Mutating a minibinder against an Afrotherian DNA cytosine deaminase-like protein

The starting design is a 67-residue minibinder with three helices and a highly charged tail, modelled against a single-stranded DNA cytosine deaminase-like protein from Afrotheria. All structures and effects on binding here are computed rather than measured, and they may be mistaken.

Target sequence, possibly one domain of the protein: MTMVAKDTWDFLFQYENLQFADGRNMTYLCYCVEEKNGDTPMLLHIDVLQNEVAGSHVEILFLSFMRRFLASIDQSLQEARESQVTWYISWSPCADCANTVATFLRERNNVHLRLFASRLYYRDVPEYQQGLRALKEAGAQVEIMSSLEFSDCWDHFVDHQGECFEPWEEMDENVEIFSQKLQDILETR

Starting design: SEAEAVANEYVFFLKNGLIPEAKEFYHANRPYEKVFRRQAREFAEESERRRGRRYGDDDDDRPRYRR

Predicted structure:
């Protein structure tokens, strides 16, 4: 058992997509790894990561896991296995992490990343914007979490005890604001 | 009103960085959840509006990627 289900308050507090999200000093990453097997995707792994106080960022923790995961696959029968990775991340990556992930993706044409961020971290800082572009150029899909992604994340990663996800006020408005900003970033240069 | 008083206490915990207290208070007062979140959002927006009026406000107001 490696998964840590989030308390409902923790999820709501950490993933609320406020334009000014004071107090959210940690980054959380809910992710799953699936394998395409014909027409039926197969869930291989699911987990939640958070930044360590004096340690690595969640993106780096994920890459460490993913390298070990891929090394464990039986190489003697390697079909061109395709790994679909989905990230629900509370803050988009810093520049260094974005570039490190982009390098990983460029070196592995069988790993596909869909990255959904709740909020854009340092969205007006040029080197952070360039990191997001590097991810897109490396083949990642980079998007903003919408109500669908928040609901999916709630359903699969939160200890909701049967409660349905209820959107917070202005969620969709903030999705639009962040989505427009991200689009502007990714279409520049 | 009672709703306002309860929401003020929640916001007090948040603005003073008392996160475990805010969490416990929230769970103890679940019927007021929507009022809590609205008032906390309004407080955060008002705080940023005031900071945005000081020029040089492109510095350090933004959240940081945390460990």
């Amino acid at each position: 058992m490696t998964m840590v289900a989030k308390d409902t308050w923790d999820f709501l507090f950490q993933y609320e997509n406020l334009q000014f999200a004071d107090g959210r000093n940690m980054t959380y990453l809910c992710y799953c790894v699936e394998e395409k097997n014909g027409d039926t995707p197969m869930l291989l792994h699911i987990d939640v990561l958070q930044n360590e106080v004096a340690g690595s960022h969640v993106e780096i923790l994920f890459l460490s896991f993913m390298r070990r995961f891929l090394a464990s696959i039986d190489q003697s029968l390697q079909e061109a296995r395709e790994s679909q990775v989905t990230w629900y991340i509370s803050w988009s990556p810093c520049a260094d992490c974005a570039n490190t992930v982009a390098t990983f993706l460029r070196e592995r044409n069988n790993v596909h990343l869909r990255l959904f961020a709740s909020r854009l971290y340092y969205r007006d800082v040029p080197e952070y914007q360039q990191g997001l572009r590097a991810l897109k150029e490396a083949g990642a899909q980079v998007e903003i979490m919408s109500s669908l992604e928040f609901s999916d994340c709630w359903d699969h990663f939160v200890d909701h005890q049967g409660e349905c996800f209820e959107p917070w006020e202005e969620m969709d408005e903030n999705v639009e604001i962040f989505s427009q900003k991200l689009q502007d970033i990714l279409e520049t240069r | 009103s009672e709703a306002e008083a309860v929401a003020n206490e929640y916001v007090f915990f948040l603005k003073n960085g008392l996160i475990p207290e805010a969490k416990e208070f929230y769970h103890a007062n679940r019927p007021y959840e929507k009022v809590f979140r609205r008032q906390a959002r309004e407080f955060a927006e008002e705080s940023e509006r005031r900071r945005g009026r000081r020029y040089g406000d492109d510095d350090d107001d933004r959240p940081r990627y945390r460990r």

The binder's first two helices gather around target Trp9, which sits on a helix near the target's N terminus. Helix 3 lays basic side chains along acidic target loops and reaches as far as target Phe20 and Asp22. The tail rests against target Trp91, Tyr121 and Tyr122. Each step mutates the parent sequence, meaning the best binder so far, and is compared with it.

Tyr10Leu, in helix 1, reduces predicted binding. The tyrosine hydrogen-bonds to target Trp9, which a leucine side chain cannot do. The mutant cannot be placed reliably on the target, so it is only an inference that the missing hydroxyl or ring is responsible.

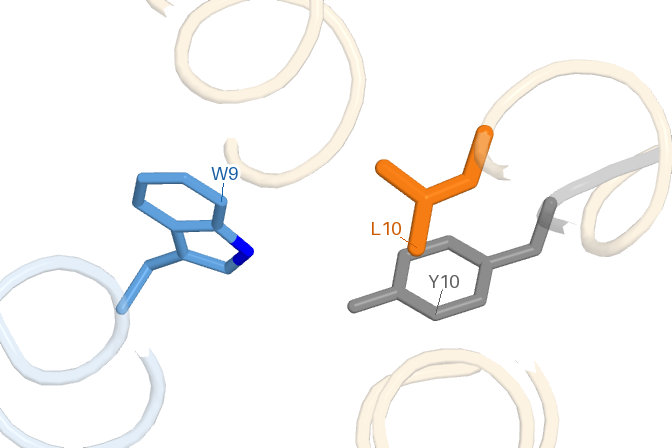
Tyr10Leu beside target Trp9, with the old side chain in gray, the new one in orange and the target residue in blue. The close-ups each come from a single predicted structure, whose polar contacts are dashed; some don't hold up in repeat predictions, and the text doesn't count them.

Arg37Lys, in helix 3, ranks worse. The arginine lies against target Leu12 and forms a salt bridge with target Glu16, whereas the lysine variant finds no dependable binding mode. Since the charge is kept, the reach or the broad guanidinium group of arginine may be what lysine lacks.

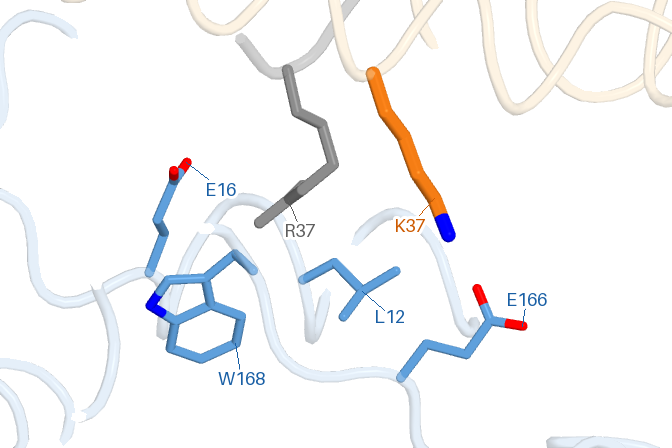
Arg37Lys among target Leu12, Glu16, Glu166 and Trp168.

Arg38Tyr/Pro63Trp/Arg66Trp is predicted to be damaging, and its position on the target is uncertain. In the parent sequence, Arg38 of helix 3 pairs with target Glu169, while in the tail Pro63 rests on target Trp91 and Arg66 grazes target Thr27 and Asn51. Losing the ion pair or crowding the tail with large rings could each be costly.

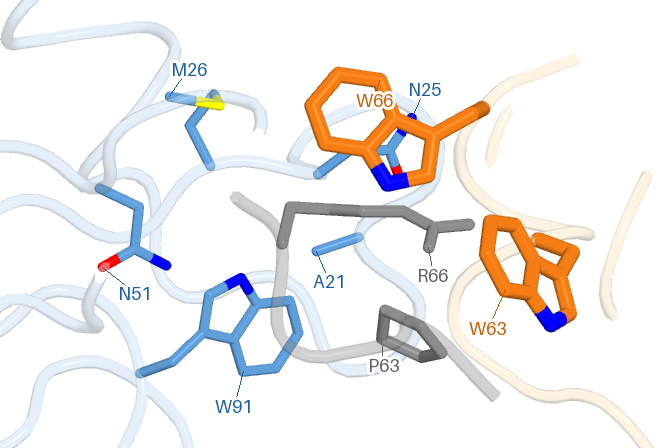
Pro63Trp and Arg66Trp, overlaid on the earlier pose, near target Asn25, Met26, Asn51 and Trp91.

His27Leu, in helix 2, leaves predicted binding essentially unchanged. The histidine's hydrogen bond to target Asp7 goes, and leucine makes no lasting contact. The binder shifts, so that its Lys23 leaves target Asp7 and its Arg41 gains a salt bridge to target Glu16. The hydrogen bond appears dispensable, but the mutation is not kept.

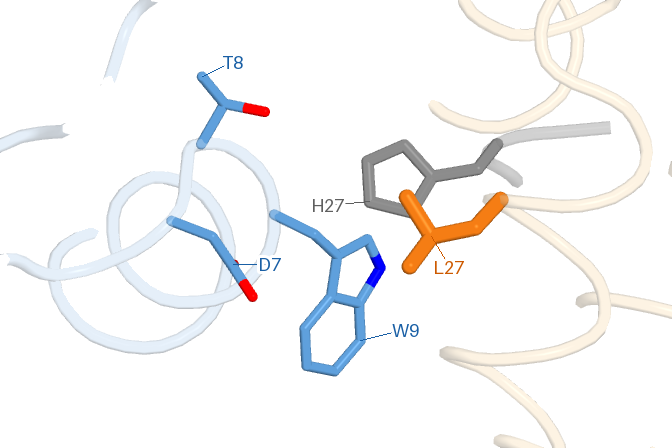
His27Leu beside target Asp7, Thr8 and Trp9.

Lys23Arg/Glu45Asp/Tyr65Lys is computed to be unfavorable and yields no trustworthy complex. Lys23, in helix 2, normally lies across target Asp7 and Trp9 and pairs with target Asp10. Glu45, in helix 3, sits near the like charge of target Glu170, and Tyr65 in the tail leans on target Tyr121. Two mutations keep charge but alter reach, and the other removes an aromatic ring; their effects cannot be separated.

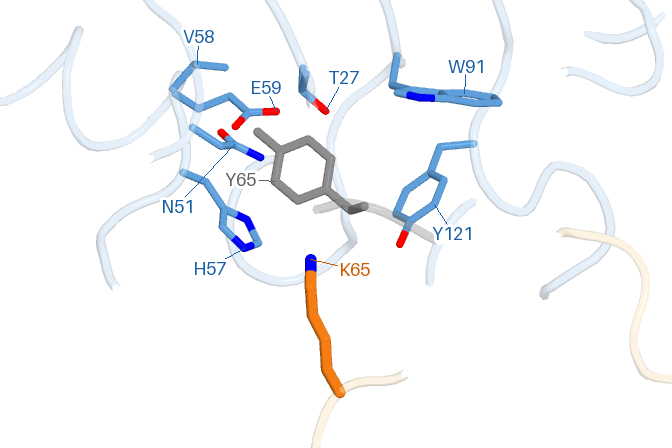
Tyr65Lys, overlaid on the earlier pose, near target His57, Glu59, Trp91 and Tyr121.

Arg30Ser/Tyr65Thr/Arg67Tyr ranks worse, again without a reliable placement. Serine cannot reproduce the salt bridge from Arg30, in the loop after helix 2, to target Glu163, and threonine offers target Tyr121 less surface than tyrosine does. Arg67 only brushes target Val53 and Ala54, which makes the other two mutations the likelier causes.

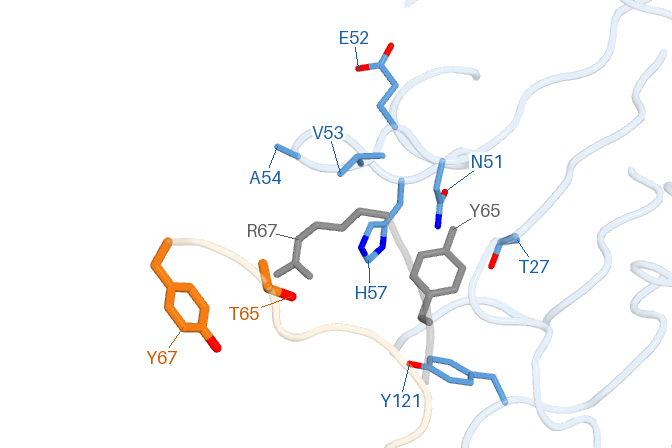
Tyr65Thr and Arg67Tyr, overlaid on the earlier pose, near target Val53, Ala54, His57 and Tyr121.

Glu33Gln, early in helix 3, is predicted to be neutral. The glutamate makes glancing contact with target Leu12; with glutamine the binder shifts and this position has no consistent partner. The negative charge seems unnecessary, and the parent sequence stays as it is.

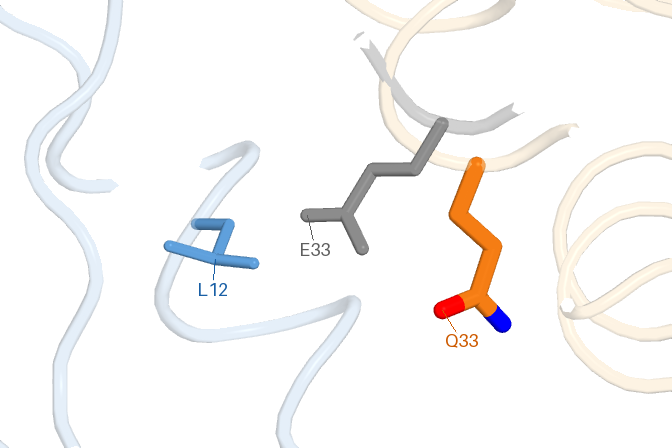
Glu33Gln near target Leu12.

With Lys23Gln, predicted binding is reduced. Glutamine is shorter than lysine and uncharged, so it cannot keep the salt bridge to target Asp10 and may cover target Asp7 and Trp9 less well. The modelled complex is too uncertain to confirm either explanation.

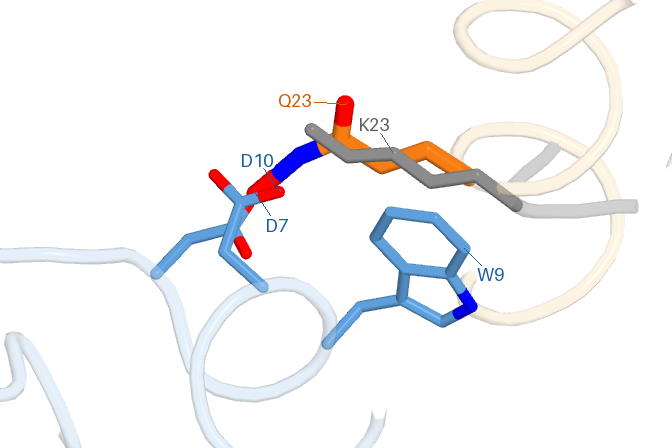
Lys23Gln beside target Asp7, Trp9 and Asp10.

Arg66Gln ranks about level with the parent sequence and is not adopted. That fits a tail arginine that only skims target Thr27 and Asn51, although the mutant has no well-defined position on the target and the result deserves caution.

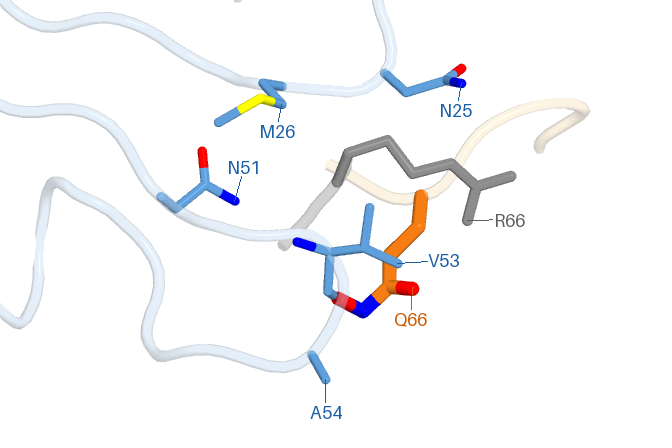
Arg66Gln near target Asn25, Met26, Asn51, Val53 and Ala54.

Glu48Ala, in helix 3, improves predicted binding. The glutamate touches target Phe20 but holds its carboxylate close to target Asp22. Alanine keeps the contact with the ring and drops the charge, so relief of repulsion is the likely benefit. Elsewhere, binder Arg37 settles against target Trp168, and binder Lys34 loses its salt bridge to target Glu166. This variant becomes the parent sequence.

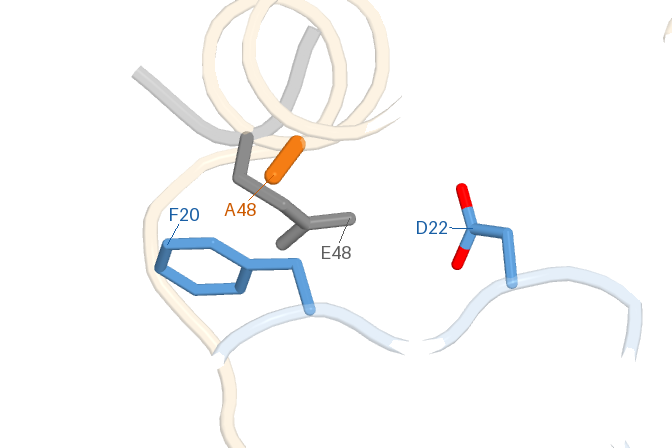
Glu48Ala beside target Phe20 and Asp22.

Lys15Arg/Phe36Met/Arg66Asn is predicted to be beneficial. Neither position 15 in helix 1 nor position 36 in helix 3 holds a steady contact with the target, before or after. Arg66, which in the current parent sequence lies against target His57 and hydrogen-bonds to it, becomes an asparagine that lightly touches target Asn25, Asn51, His57 and Tyr121. The binder moves, bringing its Arg62 onto target Trp91 and its Arg37 off target Trp168. These contacts do not explain the gain or single out a mutation, and all three are carried forward.

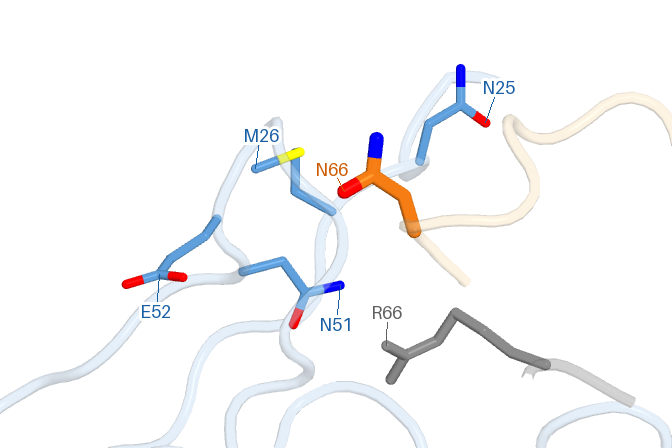
Arg66Asn, with the old binder overlaid on the new pose, near target Asn25, Met26, Asn51 and Glu52.

Lys23Val/Arg41His/Asp59Ile ranks far worse. Val23 still meets target Trp9 but loses the contact with target Asp7 and the salt bridge to target Asp10. In helix 3, Arg41 lies on target Leu18 and pairs with target Glu169 and Glu170; histidine gives up those ion pairs, instead hydrogen-bonding to target Glu16 and nestling against it, Leu18 and Trp168. In the tail, Ile59 sits more fully on target Tyr122 than the aspartate does. Other contacts appear too, including a salt bridge from binder Arg62 to target Glu59, but the ion pairs lost from the helices plausibly outweigh them.

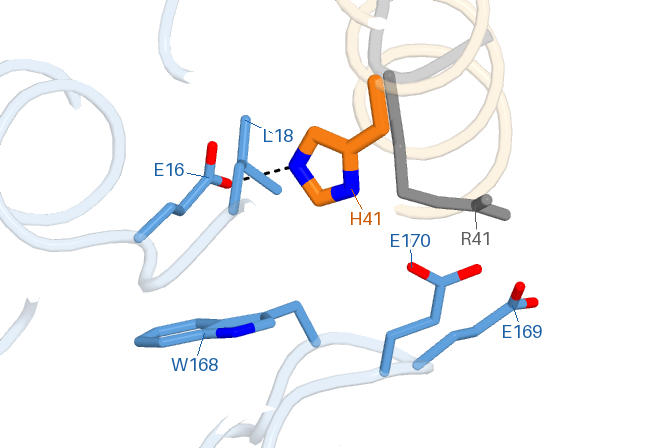
Arg41His among target Glu16, Leu18, Trp168, Glu169 and Glu170.

Lys23Ile on its own is computed to be unfavorable. Isoleucine keeps the contact with target Trp9 but not those with Asp7 and Asp10. Binder Arg37 regains target Trp168 and the backbone of binder Ala48 hydrogen-bonds to target Asp22, while binder Arg62 leaves target Trp91. Together with the glutamine result, this suggests that position 23 needs both lysine's aliphatic stem and its charge. Arginine appears only in a combination that ranks worse, so charge alone may not suffice.

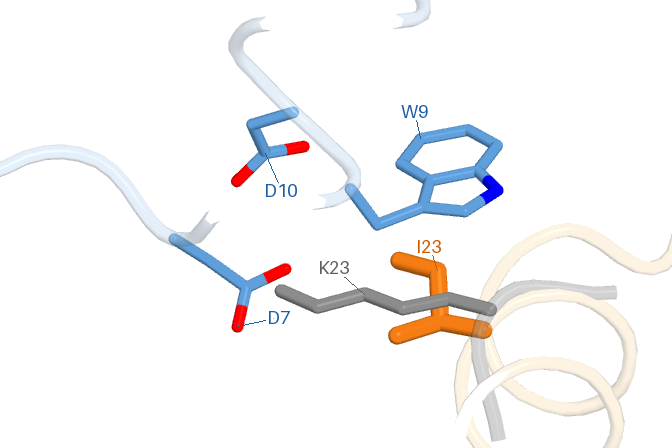
Lys23Ile beside target Asp7, Trp9 and Asp10.

Glu33Leu sharply reduces predicted binding. Only a marginal contact with target Leu12 disappears, which cannot account for so large an effect. Since glutamine is tolerated here, the position may need a polar side chain, perhaps for the sake of the binder's own structure.

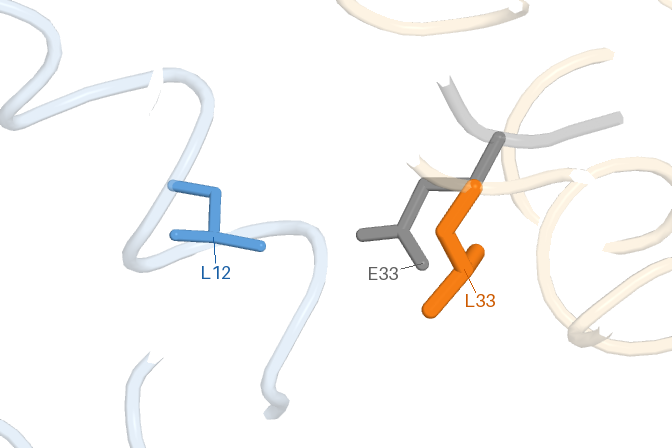
Glu33Leu near target Leu12.

Ala44Thr/Ser47Tyr/Ala48Val, all in helix 3, is predicted to be deleterious. Thr44 and Tyr47 remain at the fringe of target Phe20 and Asp22 respectively, and Val48 meets Phe20 as alanine does. However, binder Arg51 loses its salt bridge to target Asp22. The added bulk brings no new contact and may disturb that pairing.

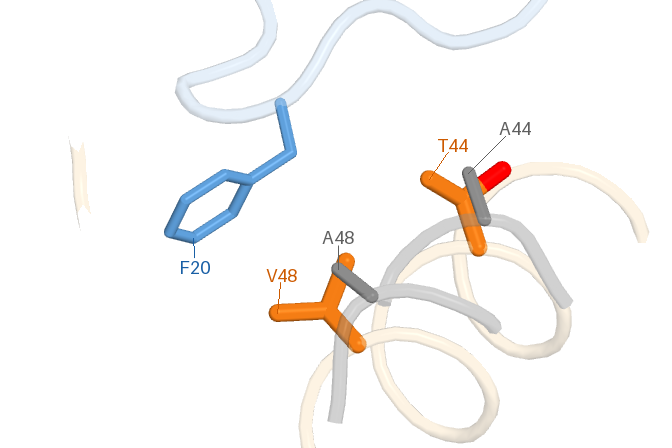
Ala44Thr and Ala48Val beside target Phe20.

Ile19Leu, in helix 2, is predicted to be advantageous. Isoleucine contacts target Trp9, whereas leucine reaches both Trp9 and Phe13, one turn apart on the target helix. Moving the branch one carbon outward probably fits this aromatic patch better at the same side-chain size. The mutation joins the parent sequence.

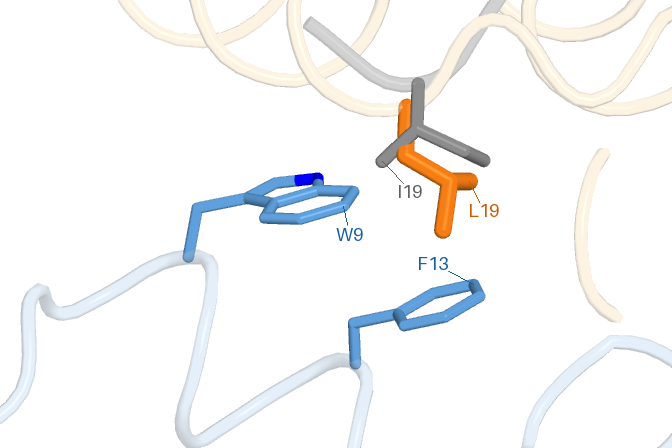
Ile19Leu beside target Trp9 and Phe13.

Leu19Tyr/Arg37Ile/Ala44Ser leaves predicted binding about the same and is not kept. Tyr19 holds target Phe13 but exchanges target Trp9 for Gly23. Ile37 loses the salt bridge to target Glu16 and retains only a light touch on target Leu12 and Trp168, while Ser44 stays peripheral. Binder Arg53 comes to rest on target Phe20, and binder Ser47 loses a hydrogen bond to target Asp22. Gains may be offsetting losses, but Arg37 is evidently replaceable in this setting, despite the earlier lysine result.

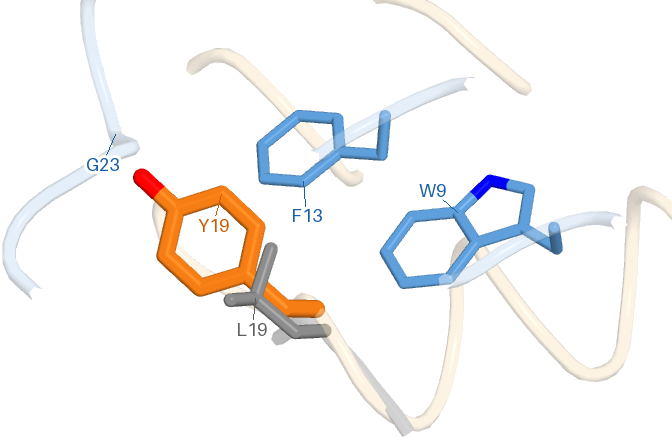
Leu19Tyr near target Trp9, Phe13 and Gly23.

Tyr55Phe, at the end of helix 3, is predicted to be tolerated, with no gain. The tyrosine just reaches target Asp124, and phenylalanine has no persistent contact. The hydroxyl seems to contribute little, and the parent sequence stands.

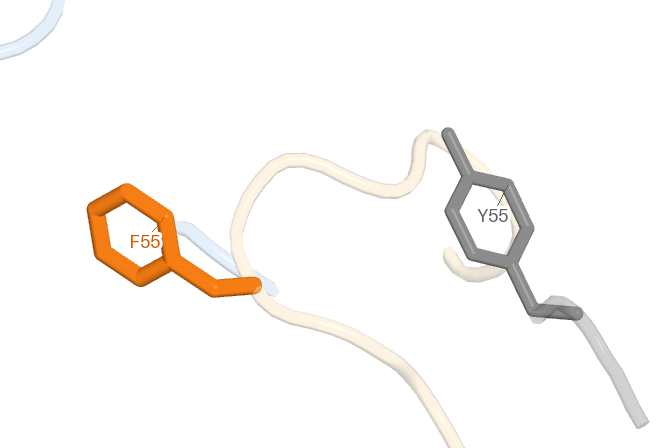
Tyr55Phe, with the old binder overlaid on the new pose and no target residue close enough to be drawn.

The best design overall carries Lys15Arg/Ile19Leu/Phe36Met/Glu48Ala/Arg66Asn. It ranks far better than the starting design, and its interface is predicted with confidence.

Final design: SEAEAVANEYVFFLRNGLLPEAKEFYHANRPYEKVMRRQAREFAEESARRRGRRYGDDDDDRPRYNR

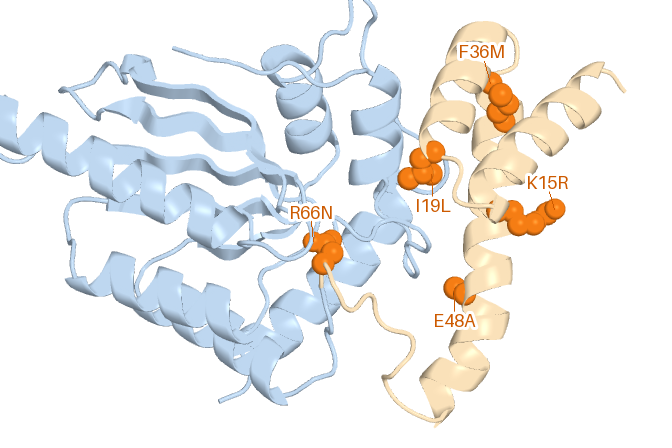
The whole final complex, with the target in pale blue, the binder in pale orange and the side chains that differ from the start as orange spheres.

The predictions favor a binder that covers the aromatic patch at target Trp9 and Phe13 and meets the target's acidic residues with positive charge. Leucine at binder position 19 spans both rings, with binder Tyr10 and Tyr26 on Trp9 and binder Leu14 on Phe13. Position 23 does best with lysine, which lies along target Trp9 and pairs with target Asp10. Binder arginines supply the other salt bridges: 30 to target Glu163, 37 to Glu16, 38 to Glu169, 41 to Glu169 and Glu170, and 51 to Asp22, although only Arg37 is tested alone. Facing target Phe20 and Asp22, binder position 48 favors a small, uncharged side chain. The tail adds Arg62 on target Tyr122 and Asn66 on target Met26, but its contacts vary between models and are a weaker guide.

The predictions argue against an acid at binder position 48, combined bulk at 44, 47 and 48, leucine at 10 or 33, lysine at 37, and giving up the lysine at 23, particularly in the combination that also removes Arg41.